# Side-chain preferences at an antibody interface with a Caldivirga transcription elongation factor

The surface that this antibody Fv covers on its target, a transcription elongation factor from Caldivirga, has two parts. One lies near the N-terminus and mixes arginines with hydrophobic side chains. The other is a serine-rich loop leading into a helix that carries both acidic and basic residues. All structures and binding outcomes described here are computational predictions, and none comes from an assay.

Target sequence: MATLRYRCPYCGTRLTMISGGDELMVGCSKCGIYVIVNIDDALREVDSNVSSESVEKALARVMYKKYLMYSVKAMAVRESAKSINNSPQGR

Starting design: VH: EVQLVESGGGLVKPGGSLRLSCAASGFTLSDEDMHWVRQTPEKRLEWVATISAFLGRTYFPDSVKGRFTISRDNAKNSLYLQMNSLRAEDTAVYYCARLDTGDVPPEFRDKEVWGQGTTVTVSS VL: DIVMTQTPLSLSVTPGQPASISCKSSQRYKKKKKGNYLNWYLQKPGQSPQLLIYYVSNRDSGVPDRFSGSGSGTDFTLKISRVEAEDVGVYYCMQEYRGLYTFGGGTKVEIK

Folding the sequences together gives this model.
Amino acid sequence: MATLRYRCPYCGTRLTMISGGDELMVGCSKCGIYVIVNIDDALREVDSNVSSESVEKALARVMYKKYLMYSVKAMAVRESAKSINNSPQGR
Amino acid sequence: EVQLVESGGGLVKPGGSLRLSCAASGFTLSDEDMHWVRQTPEKRLEWVATISAFLGRTYFPDSVKGRFTISRDNAKNSLYLQMNSLRAEDTAVYYCARLDTGDVPPEFRDKEVWGQGTTVTVSS
Amino acid sequence: DIVMTQTPLSLSVTPGQPASISCKSSQRYKKKKKGNYLNWYLQKPGQSPQLLIYYVSNRDSGVPDRFSGSGSGTDFTLKISRVEAEDVGVYYCMQEYRGLYTFGGGTKVEIK
């Protein structure tokens, strides 16, 4: 388990990355939002976009971008669930 | 309150070995890429080792590759440089450092940190 | 095999006058890629190196605005608009490339 230098946009806490088997997980422990990807897919993306960075820095950036995209969707789902629970519009 | 303190320097004969230590305080060392940089008597700065945070990969310049190893002890929050087959040109002040090259946006940067250094002299 | 060449090797400056230090990379890659990870450092007498400029042109926190960095490709410059007595020391550029780090040879700045 490692702490990234990138931070969660919702709470400011550093993101956590965990590797296990053939998967990578990145998330915010405070918000409870996690995204899981196949490690080979993440490394392929690193290889296709890597510039002068180390592999580790490039991977951290790839995983951060995936967290950002997923966290927007996860937060939208949470808000929709709250709206449904707080809005008994005859459904 | 973020601090790095090196120790373990001294006088050693050519071909000898020495282990340097770097104690970190104010941050978790294993969360950061950590480096050793040396300064020769001629005041040249030379990077000599890196250990990456989460993959634990190590990097060395050709000048020390195969002779130096870098490691960490997370329980002691400490970084180590094992130096073997020492040569006169390895004589230097050795710094441990948390370097920052601006790879993350400014709002995510933590300050770069250097220790005060420990002196290694390789002489007959 | 990257070499960072700094010029001049030394600089003697009247207080209040500008100074300029050049750093040239022997970089083999010509492609425009993210990663002109070039820093500037000052080492004052008796101290460890301290970061001044990161990523070519960004001042580290607490660094006076009389320091500025610029450049692209293989050519980089540190400028001091008005040199003060506290600016005395040795200046180094450093490039990070794919996990490898290379320092320039240094420029000693003195007050005359």
């Amino acid at each position: 388990m490692a702490t990234l230098r990138y931070r969660c946009p919702y709470c400011g806490t550093r993101l956590t990355m965990i590797s296990g088997g053939d998967e990578l997980m990145v998330g915010c422990s405070k918000c409870g939002i996690y995204v899981i990807v196949n490690i080979d897919d993440a490394l392929r993306e690193v290889d296709s976009n890597v510039s002068s960075e180390s592999v580790e820095k490039a991977l951290a950036r790839v995983m951060y971008k995936k967290y950002l995209m997923y966290s927007v969707k996860a937060m939208a789902v949470r808000e929709s669930a709250k709206s449904i629970n707080n809005s008994p519009q005859g459904r | 309150e973020v601090q790095l303190v090196e120790s373990g320097g001294g006088l050693v004969k050519p071909g000898g070995s020495l282990r340097l230590s770097c104690a970190a305080s104010g941050f978790t060392l294993s969360d950061e890429d950590m480096h050793w940089v040396r300064q020769t008597p001629e005041k040249r700065l030379e990077w000599v080792a890196t250990i990456s945070a989460f993959l634990g990969r190590t990097y060395f310049p050709d000048s020390v590759k195969g002779r130096f190893t870098i490691s960490r002890d997370n329980a002691k929050n400490s970084l180590y440089l094992q130096m073997n087959s020492l040569r006169a040109e390895d004589t230097a002040v050795y710094y441990c450092a948390r370097l920052d090259t601006g790879d993350v946006p400014p709002e995510f940067r933590d300050k770069e940190v250097w220790g005060q250094g420990t002196t290694v002299t390789v002489s007959s | 095999d990257i070499v960072m060449t700094q010029t001049p090797l030394s600089l003697s400056v009247t207080p209040g006058q500008p100074a300029s230090i050049s750093c040239k990379s022997s970089q083999r890659y010509k492609k425009k890629k993210k990663g002109n990870y070039l820093n500037w450092y000052l080492q004052k007498p008796g101290q460890s190196p301290q970061l001044l400029i990161y990523y070519v042109s960004n001042r580290d926190s607490g660094v006076p605005d009389r320091f500025s960095g610029s450049g692209s490709g293989t050519d980089f410059t540190l400028k001091i608009s008005r040199v003060e007595a506290e600016d005395v020391g040795v200046y180094y550029c450093m490039q990070e490339y794919r996990g490898l780090y290379t320092f320039g040879g240094g420029t000693k700045v003195e007050i005359k």

Binder residues are marked HC for the heavy chain and LC for the light chain, and are numbered sequentially along each chain rather than by an antibody scheme. Each variant carries one swap and is compared with the baseline, the best design up to that point.

## The heavy-chain loops and the charged target residues

Introduced into the starting design, serine in place of HC Arg57 is a predicted setback for binding. The arginine, in CDR-H2, lies against target Glu56 and forms a salt bridge with it, whereas the serine variant cannot be placed reliably on the target. Serine may be too small to maintain useful contact with the glutamate.

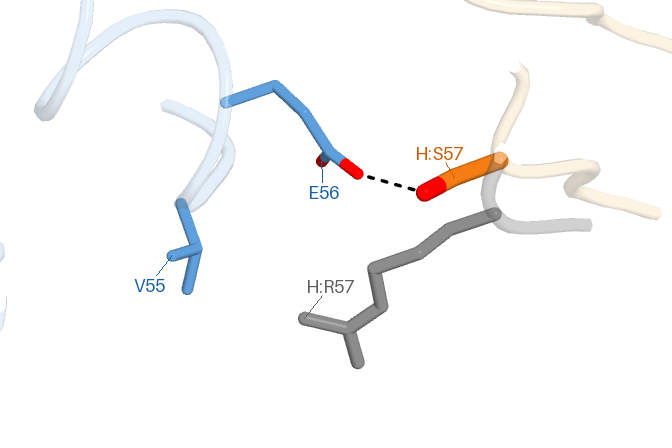
Serine (orange) in place of HC Arg57 (gray), with target Val55 and Glu56 in blue. Here and below, any dashes link polar atoms that lie close in one sampled model; the text goes by what most predictions agree on, which may be fewer bonds.

For asparagine in place of HC Ala53, the prediction is better binding. The alanine, also in CDR-H2, has no lasting contact with the target, while asparagine forms a hydrogen bond to the backbone of target Thr3. This bond plausibly outweighs the contacts lost between HC Leu55 and target Glu56 and between LC Lys33 and target Ser51. The variant becomes the baseline.

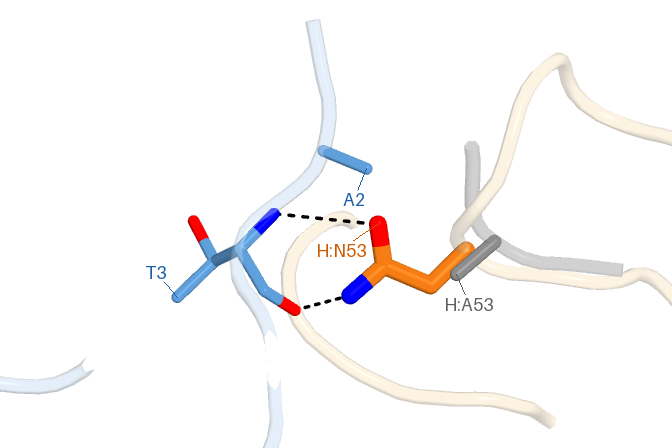
Asparagine in place of HC Ala53, with target Ala2 and Thr3.

In the variant with threonine in place of HC Asp110, predicted recognition of the target is far poorer. The aspartate, in CDR-H3, makes a salt bridge with target Arg14, and no dependable arrangement of the complex emerges after the swap. Threonine is polar but neutral, which suggests that the negative charge matters here.

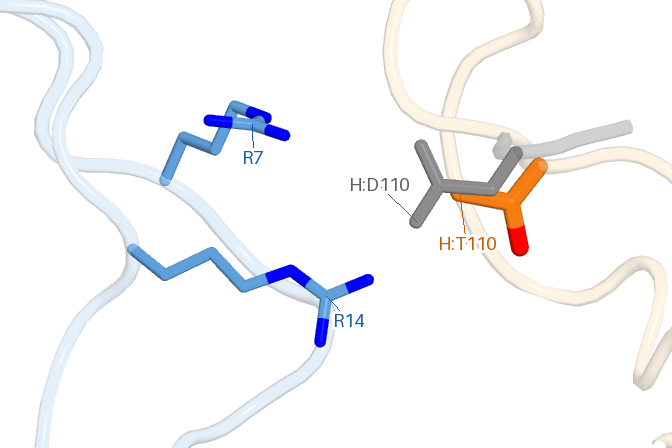
Threonine in place of HC Asp110, with target Arg7 and Arg14.

The computed change in binding for leucine in place of HC Val104 is a decrease. This CDR-H3 valine rests against target Arg5 and Tyr6, and leucine leaves the binder's position uncertain. Since both residues are hydrophobic, leucine's greater length or different branching is the likely difficulty.

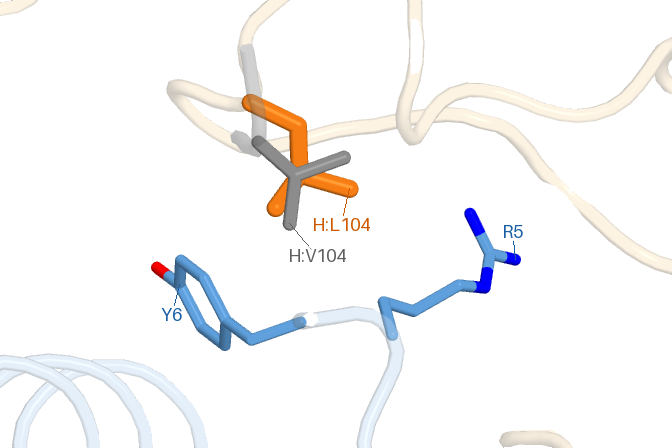
Leucine in place of HC Val104, with target Arg5 and Tyr6.

## The light chain along the serine-rich loop and helix

Introducing threonine in place of LC Tyr101 is a large setback for predicted binding. The tyrosine, in CDR-L3, forms a hydrogen bond with target Lys57, and the variant has no well-defined binding mode. Threonine also carries a hydroxyl, but probably holds it too close to the backbone to reach the lysine.

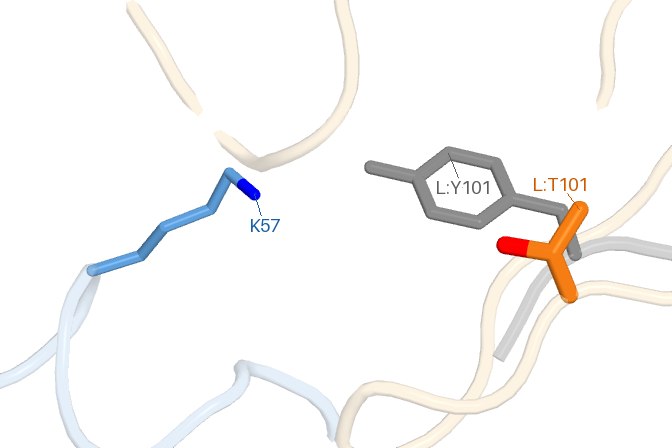
Threonine in place of LC Tyr101, with target Lys57.

For asparagine in place of LC Gly35, the computed verdict is better binding. The glycine, in CDR-L1, uses its backbone to hydrogen-bond to target Ser52. Asparagine trades that bond for close packing with the same serine, which LC Tyr37 now also touches. A snugger fit around the target loop may explain the gain, and the swap joins HC Asn53 in the baseline.

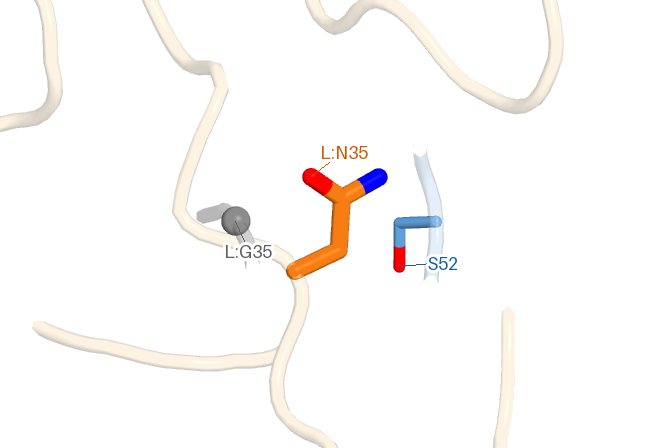
Asparagine in place of LC Gly35, with target Ser52 and the earlier binder superimposed on the new pose.

With tryptophan in place of LC Tyr101, recognition of the target is expected to be much poorer. In the current baseline the tyrosine only grazes target Lys57, yet replacing it again leaves no reliable model of the complex. As both a smaller and a larger residue fare badly, the position seems to need tyrosine's particular shape and hydroxyl placement.

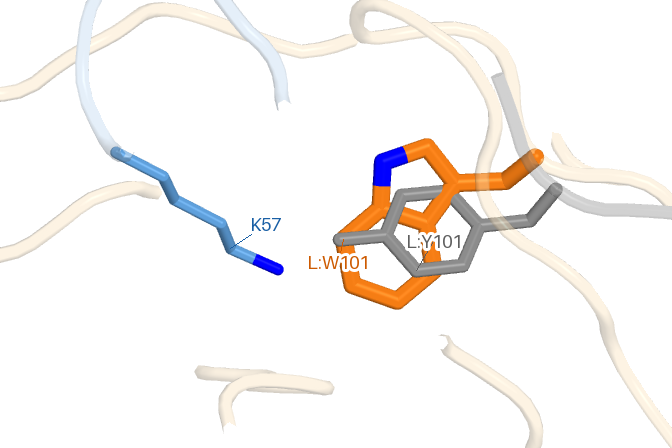
Tryptophan in place of LC Tyr101, with target Lys57.

The modelled change in binding for asparagine in place of LC Lys33 is a large decrease. Both residues, in CDR-L1, lie against target Val50 and hydrogen-bond to its backbone, and the variant even adds a contact between LC Lys32 and that valine. The swap removes a positive charge, but the contacts do not explain the result.

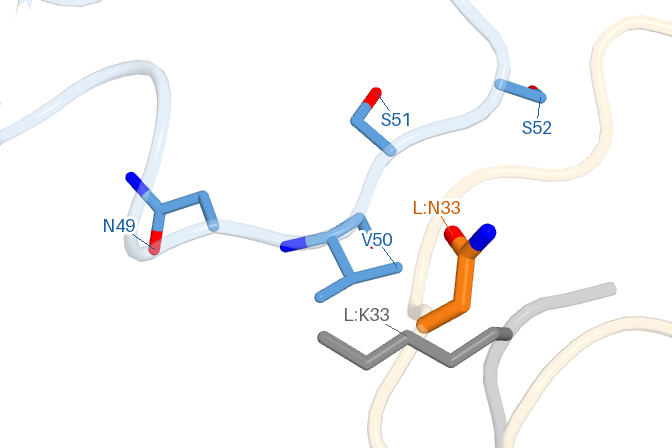
Asparagine in place of LC Lys33, with target Asn49, Val50, Ser51 and Ser52.

## CDR-H2 and CDR-H3 between the N-terminal segment and the helix

Placed in this binder, glutamine in place of HC Thr101 is a setback for computed binding. The threonine, in CDR-H3, has only marginal contact with target Lys57. Glutamine makes a backbone hydrogen bond to target Arg5, and the binder shifts. HC Asp103 leaves target Lys57 and engages target Tyr6 and Arg61, while HC Asp100 loses its salt bridge to target Arg5 and HC Phe108 parts from target Tyr6. The new contacts apparently fail to repay those given up.

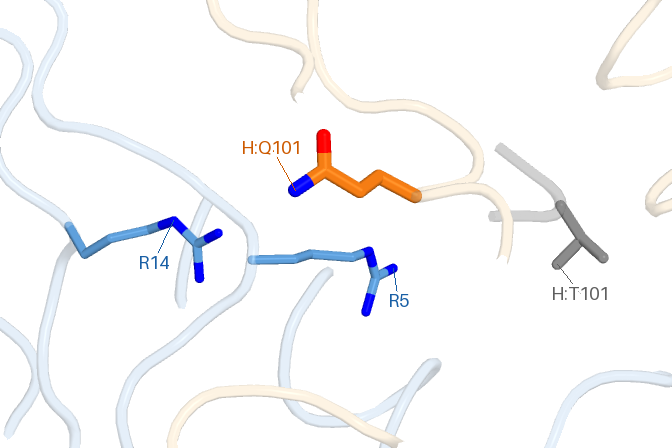
Glutamine in place of HC Thr101, with target Arg5 and Arg14 and the earlier binder superimposed on the new pose.

For isoleucine in place of HC Phe54, the prediction is stronger binding. The phenylalanine, in CDR-H2, contacts target Ala2, Met17, Glu56 and Leu59. Isoleucine keeps target Met17 and Glu56, gives up the others and reaches target Leu4. A compact, branched side chain may fit this largely hydrophobic patch better than a flat ring. The swap is carried into the baseline.

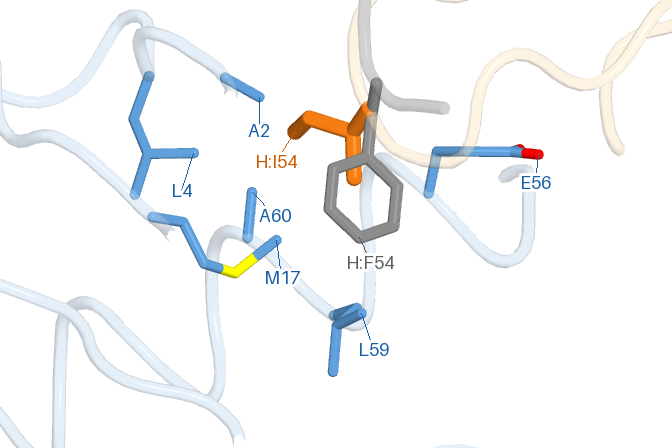
Isoleucine in place of HC Phe54, with target Ala2, Leu4, Met17, Glu56, Leu59 and Ala60.

In the variant with arginine in place of HC Ile54, modelled recognition is far poorer. Where isoleucine nestles against target Leu4, Met17 and Glu56, arginine yields no trustworthy placement of the binder. Despite the nearby glutamate, a long, charged side chain is probably costly to bury beside leucine and methionine.

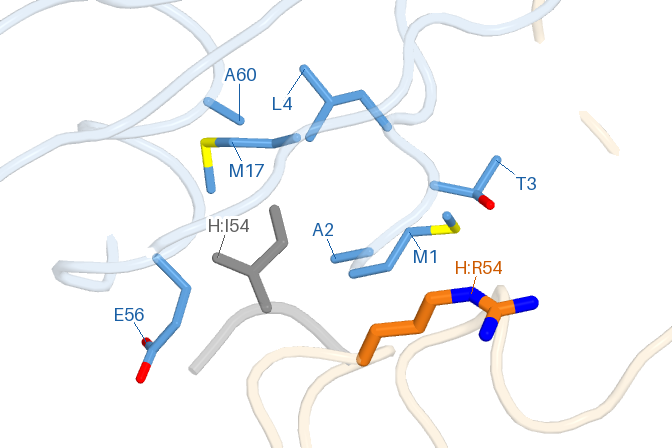
Arginine in place of HC Ile54, superimposed on the earlier design's pose, with target residues including Leu4, Met17 and Glu56.

Predicted binding falls sharply with isoleucine in place of HC Thr101. Threonine just brushes target Lys57, and isoleucine makes similarly faint contact with target Arg5 and Lys57. The losses occur nearby: HC Asp103 gives up its salt bridge to target Arg5 and its contact with target Lys57, and HC Val104 leaves target Tyr6. Together with the glutamine variant, this suggests that larger residues here disturb the seating of CDR-H3.

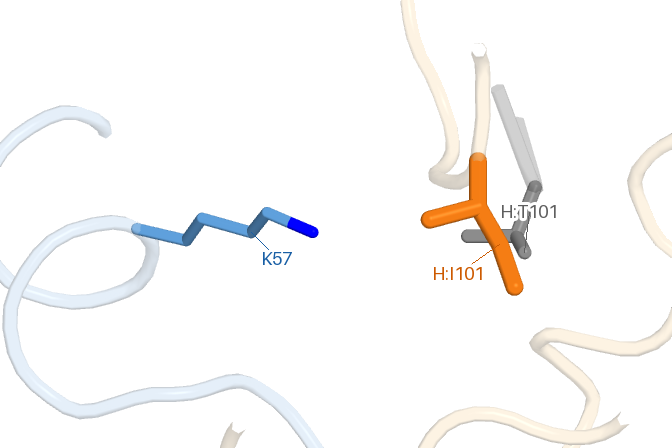
Isoleucine in place of HC Thr101, with target Lys57.

Introduced into the baseline, valine in place of HC Leu55 is an expected setback for binding. The leucine, in CDR-H2, touches target Glu56 in this baseline, whereas the shorter valine has no persistent contact. HC Ser52 gains a hydrogen bond to the glutamate, but HC Arg57 loses both its packing and its salt bridge there. Leucine's reach may help organize the loop around this target residue.

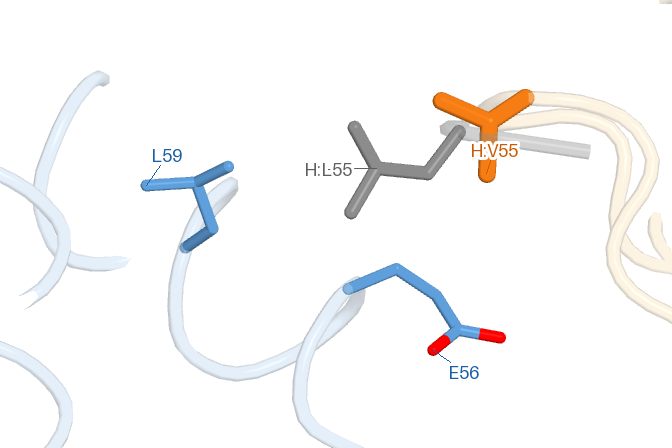
Valine in place of HC Leu55, with target Glu56 and Leu59.

For aspartate in place of HC Phe108, the computed verdict is far worse binding. The CDR-H3 ring lies against target Tyr6, Arg7 and Tyr64, of which aspartate retains only the arginine. HC Asp103 also loses its salt bridge to target Arg5 and its contact with target Lys57. A negative charge seems a poor substitute for broad aromatic packing, even beside an arginine.

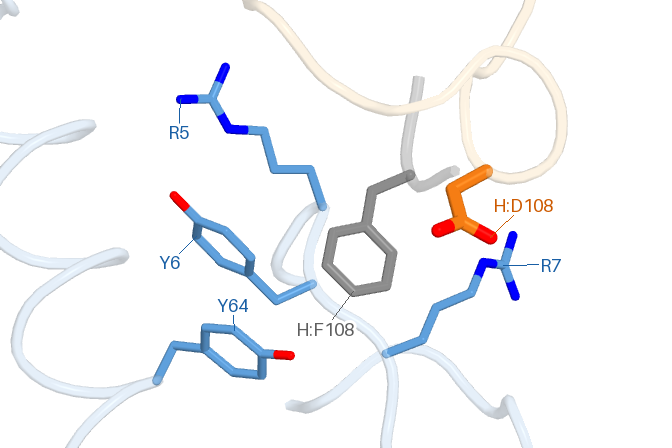
Aspartate in place of HC Phe108, with target Arg5, Tyr6, Arg7 and Tyr64.

## Around target Glu53 and Glu56

With threonine in place of HC Arg57, predicted recognition is about the same, and the baseline keeps arginine. Threonine stays against target Glu56 and replaces the salt bridge with a hydrogen bond. Positive charge therefore appears dispensable, and threonine's methyl group may supply packing that serine could not.

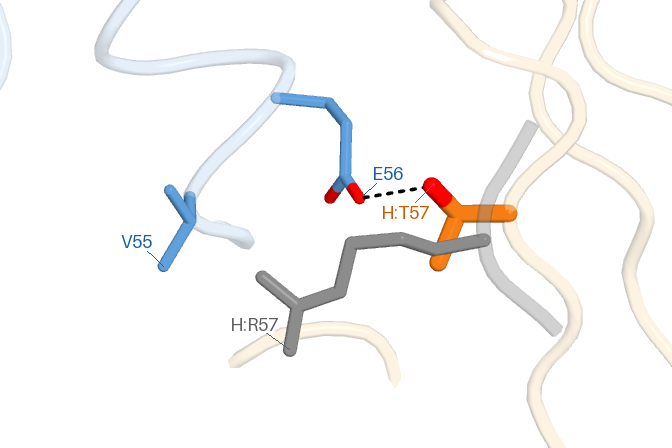
Threonine in place of HC Arg57, with target Val55 and Glu56.

The computed change in binding for tyrosine in place of HC Arg57 is a steep decrease. Tyrosine touches target Glu56 but offers it neither a salt bridge nor a hydrogen bond. Although HC Thr101 gains a hydrogen bond to target Lys57, HC Asp103 disengages from target Arg5 and Lys57, and HC Val104 from target Tyr6. The bulky ring may thus compromise the fit as far away as CDR-H3.

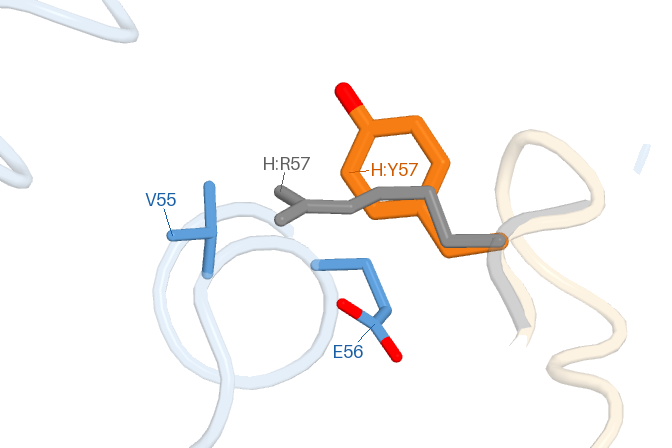
Tyrosine in place of HC Arg57, with target Val55 and Glu56.

Introducing threonine in place of LC Tyr37 is a major setback for modelled binding. The tyrosine, in CDR-L1, covers target Ser52 and Glu53 and hydrogen-bonds to the latter. Threonine keeps no stable contact, presumably because it is too short, and a new hydrogen bond between HC Ser52 and target Glu56 does not compensate.

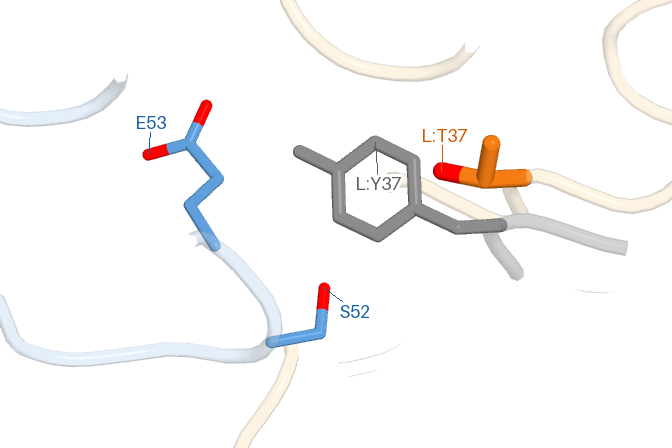
Threonine in place of LC Tyr37, with target Ser52 and Glu53.

For lysine in place of HC Leu55, the prediction is much weaker binding. Leucine sits against target Glu56, and although lysine could in principle pair with that residue, the variant finds no convincing position on the target. Taken with the valine variant, this points to a need for both hydrophobic character and sufficient length.

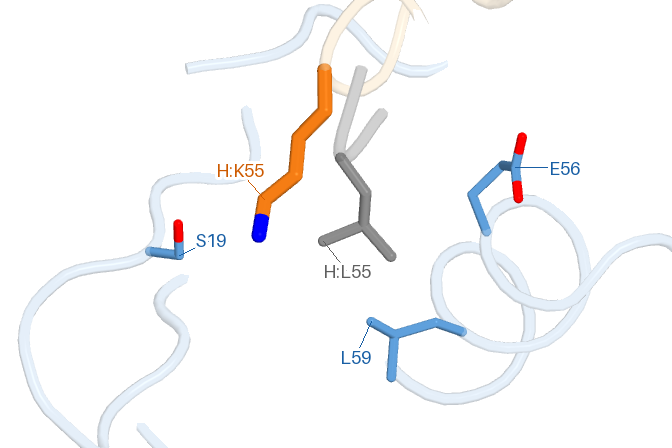
Lysine in place of HC Leu55, with target Ser19, Glu56 and Leu59.

## The interface as a whole

The best design combines asparagine in place of HC Ala53, isoleucine in place of HC Phe54 and asparagine in place of LC Gly35. It is predicted to bind far better than the starting design, and its interface is modelled with confidence.

Final design: VH: EVQLVESGGGLVKPGGSLRLSCAASGFTLSDEDMHWVRQTPEKRLEWVATISNILGRTYFPDSVKGRFTISRDNAKNSLYLQMNSLRAEDTAVYYCARLDTGDVPPEFRDKEVWGQGTTVTVSS VL: DIVMTQTPLSLSVTPGQPASISCKSSQRYKKKKKNNYLNWYLQKPGQSPQLLIYYVSNRDSGVPDRFSGSGSGTDFTLKISRVEAEDVGVYYCMQEYRGLYTFGGGTKVEIK

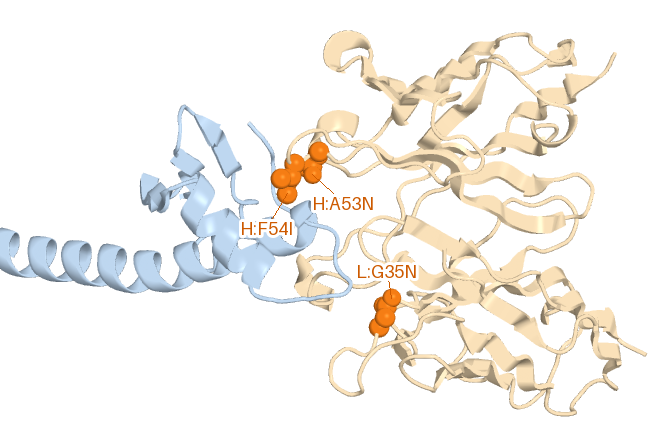
The final complex, with the target in pale blue, the binder in pale orange and the side chains that differ from the start as orange spheres.

On the N-terminal part of the target, the predictions favor acidic residues facing the arginines and well-fitted hydrophobic residues beside them. HC Asp110 pairs with target Arg14, and HC Glu32, HC Asp100 and HC Asp103 add salt bridges, although these positions are not varied. Packing is best served by an aromatic ring at HC 108 and by compact, branched residues at HC 54 and HC 104, while asparagine at HC 53 reaches the target backbone.

Along the loop and helix, the predictions favor tyrosines at LC 37 and LC 101, facing target Glu53 and Lys57, with asparagine at LC 35 and lysine at LC 33. Target Glu56 is best met by leucine at HC 55 and by a residue at HC 57 that both packs and makes a polar bond, as arginine and threonine do.

The predictions argue against positive charge at HC 54 or HC 55, against neutralizing HC Asp110, and against an acid at HC 108. They also disfavor shortening the light-chain contact tyrosines, enlarging HC Thr101, HC Val104 or LC Tyr101, and placing either serine or tyrosine at HC 57.